Substitutions in a minibinder against a BolA/IbaG family protein

The target is a BolA/IbaG family iron-sulfur metabolism protein from Myxococcota, and the starting design is a 69-residue minibinder laid against it.

Target sequence: MSAEAIAKQLHDAVVAKLPDAKVEVEIGSPGHFTLTVTSGAFAGKTPVAKQRLVYSSISHLMAGDAAPVHAIDRLSTLLPEA

Starting design: HLTKAQIIAILAILIKESQKLNARLGRLKKMDPKSKRVRRQKAETRAKISTVAKAFKKLNLQLIAIDNQ

The binder's first helix rests Ile8, Leu11 and Ile15 against the target's helical Val48, and its Asn22 reaches target Asp73 and Arg74. The second helix runs along the target's helical Gln51, Arg52, Tyr55 and Ser59. From there, binder Lys57 hydrogen bonds to the backbone of target Met62, Val69 and His70, and binder Asp67 pairs with target Arg52.

All structures and outcomes here come from a prediction model, and real binding may differ. Each mutant carries one substitution in the binder and is compared with the running best, initially the starting design.

1. What follows from changing Ile8 to Tyr, in the first helix? Result: Predicted binding is about the same. Tyrosine keeps isoleucine's contact with target Val48 and also touches and hydrogen bonds to target Arg52, while binder Lys4 no longer sits near that like charge. These apparent gains bring no clear benefit, so Ile8 stays.

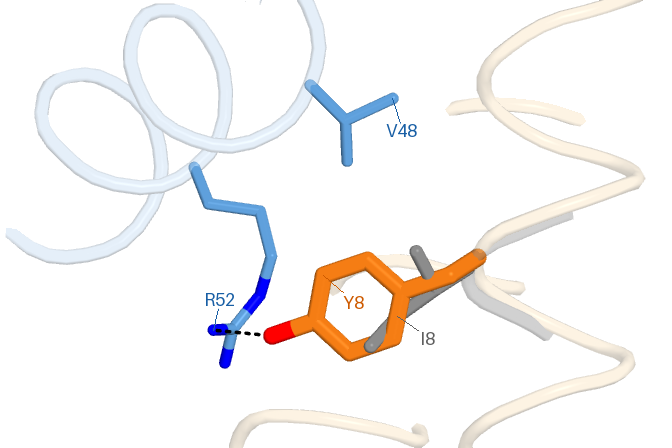
Ile8 to Tyr beside target Val48 and Arg52, with the old side chain gray, the new one orange and target residues blue. Only one of the repeated predictions is pictured each time, with dashes for its possible hydrogen bonds; the text follows the consensus of the predictions, so the two can differ.

2. How does Leu11 to Phe, a turn further along, fare? Result: The mutant is far less likely to bind, by the model. The ring keeps leucine's contact with target Val48 and reaches Arg52, but binder Lys54 loses its hydrogen bond to target His70, and binder Phe56 leaves target Gln51. The extra bulk may shift the whole binder.

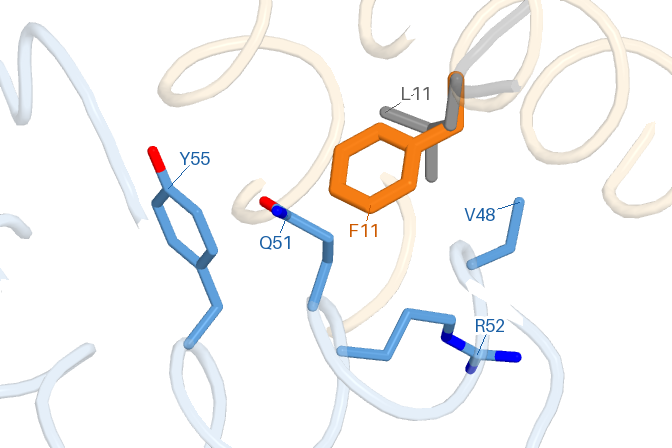
Leu11 to Phe with target Val48, Gln51, Arg52 and Tyr55.

3. What about Asp67 to Tyr, near the end of the second helix? Result: This is predicted to diminish binding sharply. Aspartate forms a salt bridge with target Arg52, which a neutral ring cannot do. The model cannot place this mutant reliably, so its contacts are unknown.

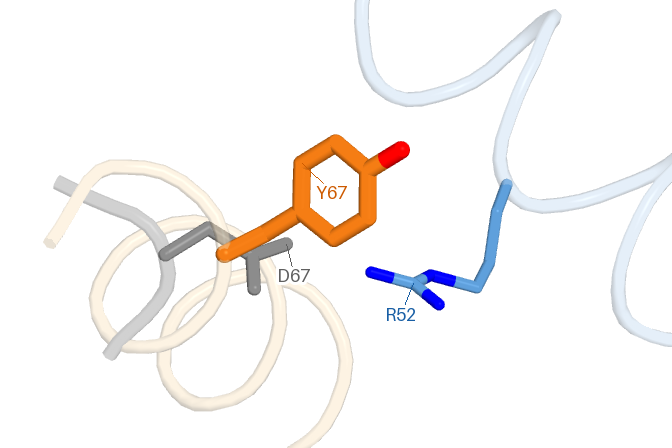
Asp67 to Tyr, overlaid on the earlier design's pose, with target Arg52.

4. And if the substitution is Asp67 to Ala? Result: Predicted binding again falls steeply, with no dependable placement on the target. Since large and small replacements fare alike, the likely cause is the missing charge opposite target Arg52. Asp67 is retained.

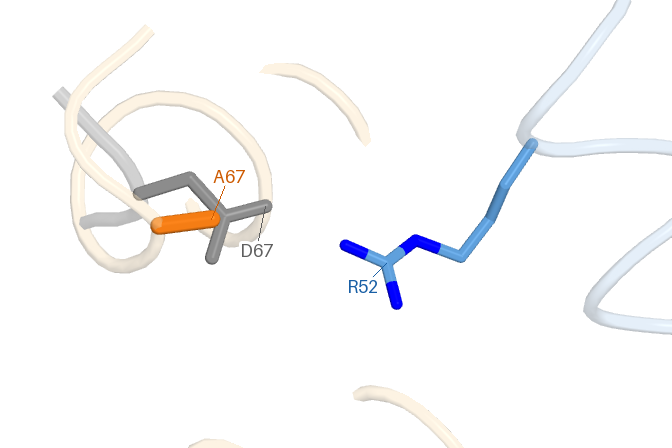
Asp67 to Ala, overlaid on the earlier design's pose, with target Arg52.

5. What does Asn22 to Asp do in the first helix? Result: By the model, binding becomes much less likely. Contact with target Arg74 survives, but the hydrogen bond to the backbone of target Asp73 goes, as does the one from binder Lys54 to target His70. Aspartate has nearly asparagine's shape, yet lacks its donor group and probably repels Asp73.

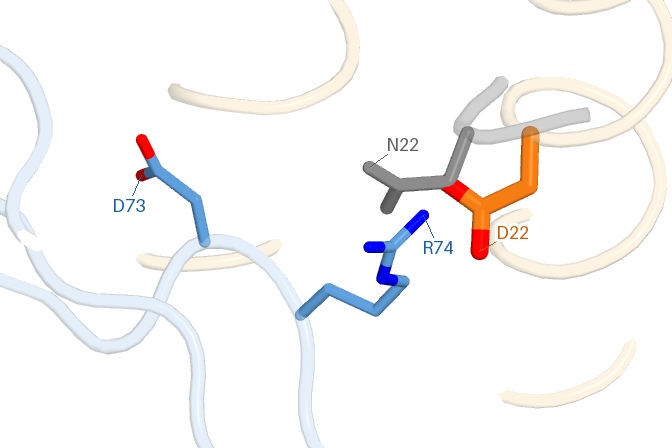
Asn22 to Asp with target Asp73 and Arg74.

6. Where does Leu63 to Glu, in the second helix, lead? Result: The substitution is predicted to diminish binding. Glutamate still lies against target Arg52 and adds a salt bridge, and binder Leu11 now touches that arginine too. The contacts do not explain the decline, though leucine may simply cover the arginine's hydrocarbon stem better.

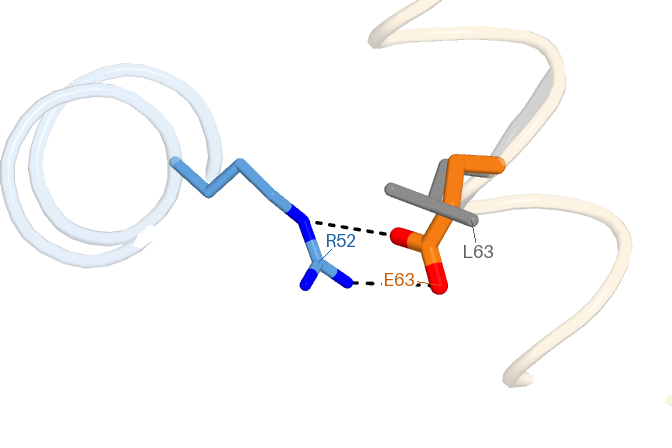
Leu63 to Glu with target Arg52.

7. How does the longer acid behave in Asn22 to Glu? Result: The model makes this mutant far less likely to bind. Glutamate forms a salt bridge with target Arg74, but the bond to the target's Asp73 backbone is lost, and binder Lys54 parts from target His70. Both acids thus suggest that this position needs a neutral hydrogen bond donor.

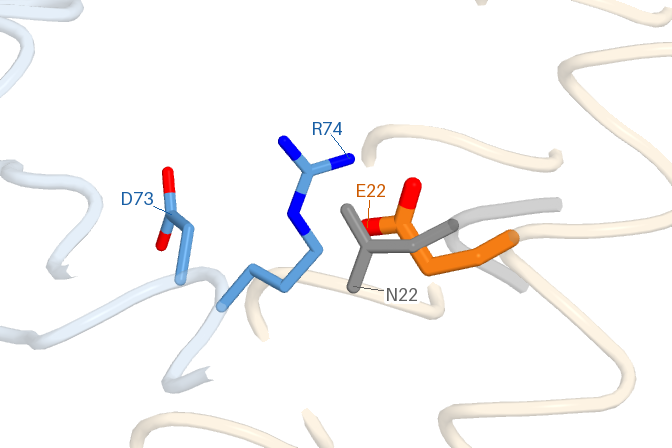
Asn22 to Glu with target Asp73 and Arg74.

8. What comes of Ser50 to Glu, in the second helix? Result: It is predicted to diminish binding. Serine only grazes target His32 and Asp73, whereas glutamate settles against His32, on a strand. A negative charge near Asp73 may cost more than this contact returns. The starting design remains the running best.

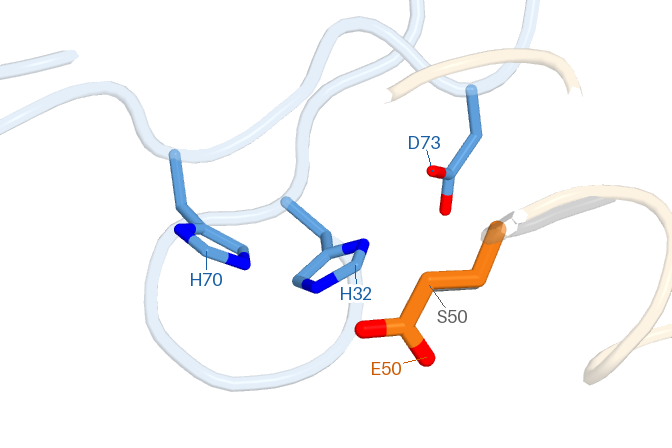
Ser50 to Glu with target His32, His70 and Asp73.

9. What happens with Asn60 to Phe, also in the second helix? Result: This substitution is predicted to boost binding. Asparagine touches only target Tyr55, while the ring spreads across Arg52, Tyr55 and Ser56. A broad, flat side chain plausibly covers this helical surface better than a small amide. The mutant becomes the running best.

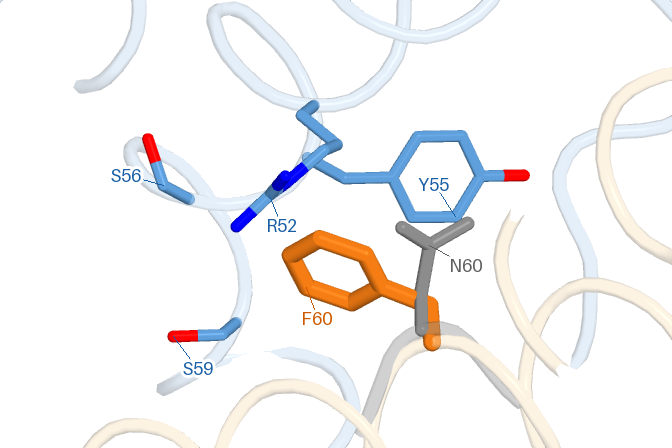
Asn60 to Phe with target Arg52, Tyr55, Ser56 and Ser59.

10. One turn away, what is the effect of Phe56 to Ile? Result: The mutant is more likely to bind, by the model. Isoleucine keeps the contact with target Tyr55 and gives up Gln51. Binder Phe60 trades target Ser56 for Val48 and Gln51, and binder Leu61 gains contact with target Ser59. Removing one ring seems to give its neighbor room, and the running best now carries Ile56 and Phe60.

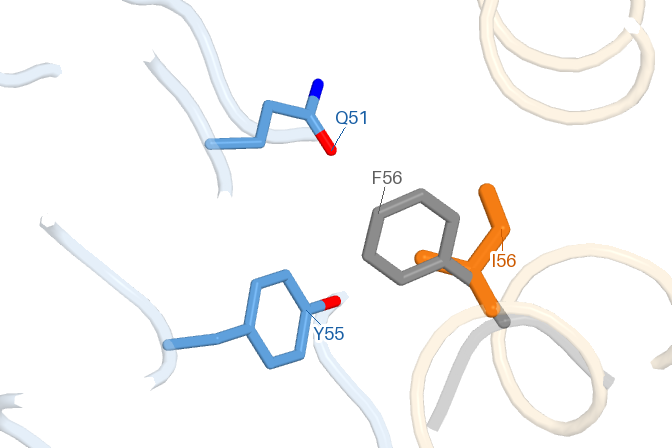
Phe56 to Ile with target Gln51 and Tyr55.

11. At the same site, what does Ile56 to Asn bring? Result: The model sees little difference in binding. Isoleucine leans on target Tyr55, whereas the polar asparagine hardly reaches it. That contact appears dispensable, which fits the idea that shedding the ring is what matters here. Ile56 stays.

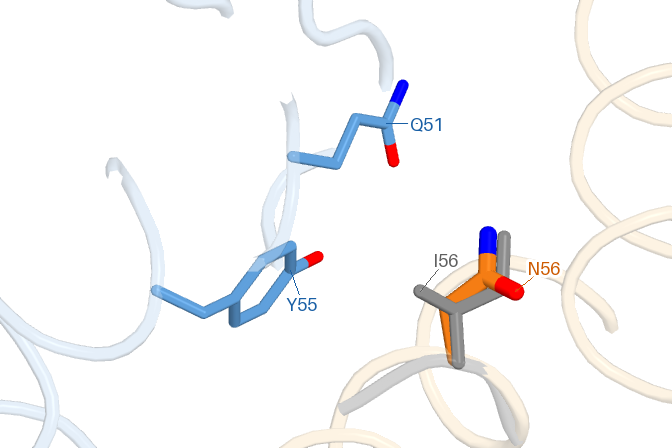
Ile56 to Asn with target Gln51 and Tyr55.

12. What if the side chain is removed, with Ser50 to Gly? Result: Binding is expected to hold steady. Glycine, like serine, only skims target His32 and Asp73. The hydroxyl seems to add little, so glutamate's penalty probably comes from its charge or size. Ser50 is kept.

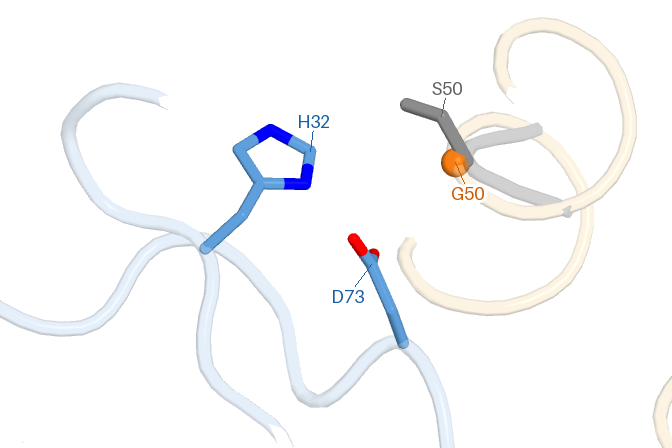
Ser50 to Gly with target His32 and Asp73.

13. How does Ala53 to Lys play out, midway along the second helix? Result: The mutant is less likely to bind, by the model. Alanine just brushes the target's loop at Ala71, Ile72 and Asp73, and lysine makes no salt bridge there. Binder Asn22 and Ile49 lose their hold on target Asp73, and binder Ile56 leaves target Tyr55, although binder Leu61 and Ile64 gain target Met62 and Ser59, respectively. The long side chain may pry the binder from the loop.

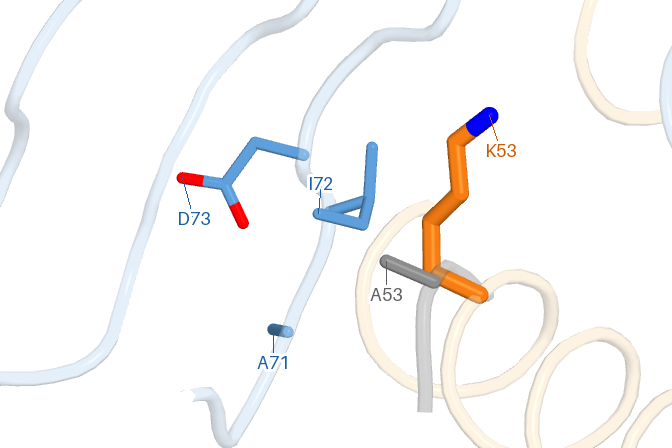
Ala53 to Lys with target Ala71, Ile72 and Asp73.

14. What does a different ring do, in Phe60 to His? Result: Predicted binding scarcely moves. Histidine stays against target Gln51, Arg52 and Tyr55 and hydrogen bonds to Gln51, but loses Val48, while binder Ile64 slips off Tyr55. The polar bond may offset the reduced packing. Phe60 remains.

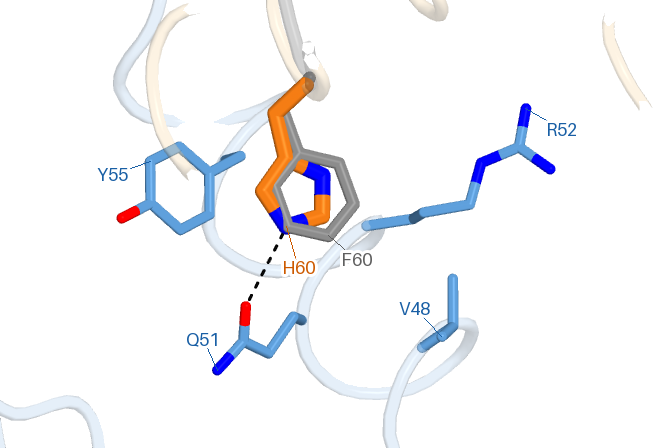
Phe60 to His with target Val48, Gln51, Arg52 and Tyr55.

15. What about Ile64 to Gln, a turn further on? Result: The mutant is about as likely to bind, by the model. Isoleucine's packing against target Tyr55 and Ser56 gives way to a hydrogen bond with Ser59. This partly polar surface seems to accept either chemistry, and the running best is unchanged.

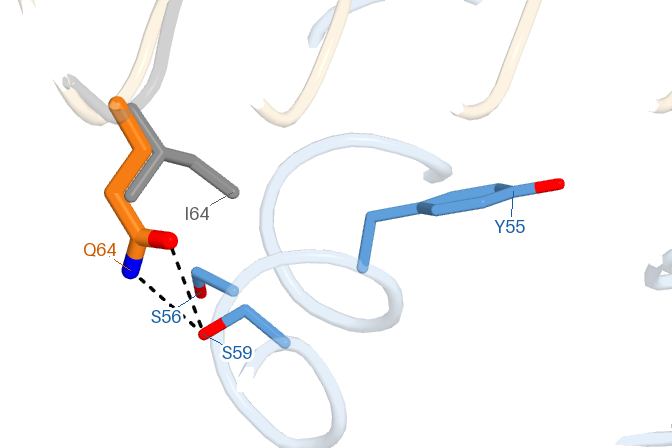
Ile64 to Gln with target Tyr55, Ser56 and Ser59.

16. How does the second helix respond to Lys54 to Leu? Result: No clear change in binding is predicted. Lysine hydrogen bonds to target His70 in the starting design, but in the running best it only grazes His32, His70 and Ala71. Leucine rests against His70 without evident benefit, suggesting that the charge is not needed. Lys54 stays.

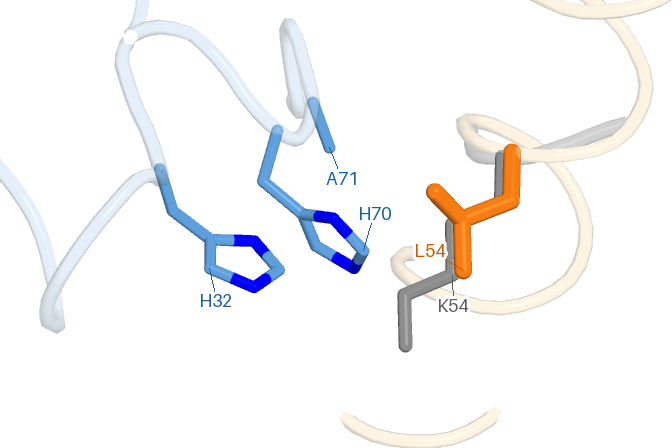
Lys54 to Leu with target His32, His70 and Ala71.

17. Where does an exchange of isomers, Ile56 to Leu, leave the design? Result: Predicted binding stays roughly level. Leucine largely loses isoleucine's contact with target Tyr55, and binder Lys4 moves away from target Arg52. As with asparagine, the site seems tolerant once the ring is gone. Ile56 is retained.

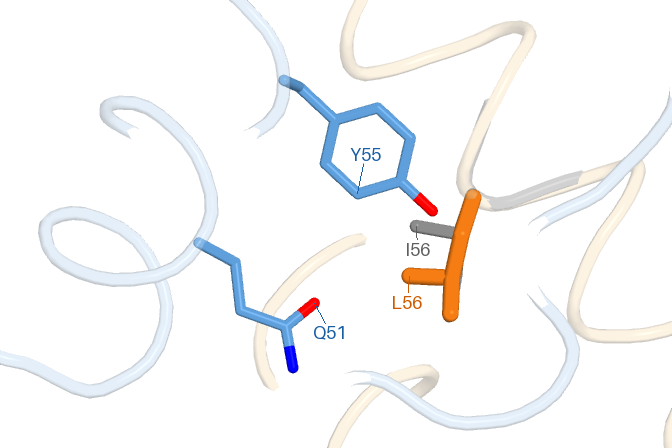
Ile56 to Leu with target Gln51 and Tyr55.

18. What does an added hydroxyl do, in Phe60 to Tyr? Result: The model rates binding as much the same. Tyrosine preserves the contacts with target Val48, Gln51, Arg52 and Tyr55 and adds a hydrogen bond to the Val48 backbone. The shared ring probably supplies most of the benefit, and Phe60 stays.

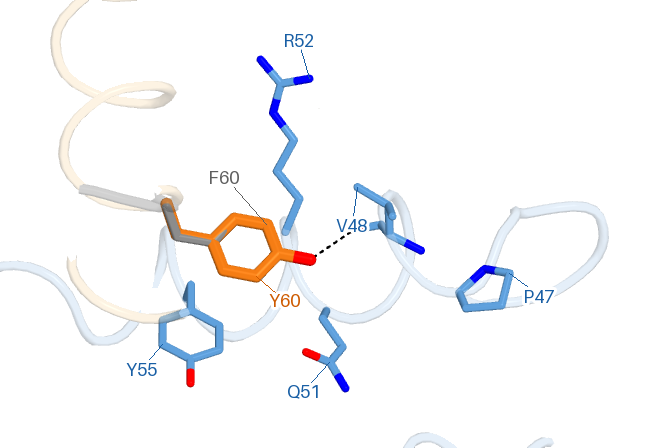
Phe60 to Tyr with target Pro47, Val48, Gln51, Arg52 and Tyr55.

The best design overall carries Asn60 to Phe and Phe56 to Ile. It is far more likely to bind than the starting design, by the model, and its interface is predicted with confidence.

Final design: HLTKAQIIAILAILIKESQKLNARLGRLKKMDPKSKRVRRQKAETRAKISTVAKAIKKLFLQLIAIDNQ

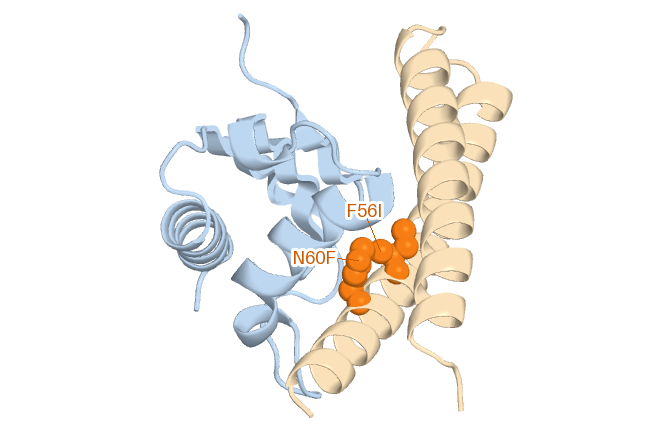
The final complex, with the target pale blue, the binder pale orange and the side chains that differ from the start as orange spheres.

What, then, does this target want? The predictions favor an aromatic ring at binder position 60, whether Phe, Tyr or His, over target Gln51, Arg52 and Tyr55, with something smaller than Phe beside it at 56. They favor Asp67 opposite target Arg52, the neutral amide of Asn22 at the target's Asp73 backbone, and leucines at 11 and 63 against target Val48 and Arg52, respectively. Binder Ile15, Ile49, Lys57 and Leu61 also hold the modelled interface, though their importance is untested, while positions 8, 54 and 64 tolerate the substitutions tried.

The predictions disfavor phenylalanine at 11, loss of the acid at 67, and glutamate at 63. Near the target's Asp73 loop, they argue against acids at 22 or 50 and lysine at 53, preferring small residues at the latter two. An added salt bridge or hydrogen bond is not enough by itself to improve predicted binding here.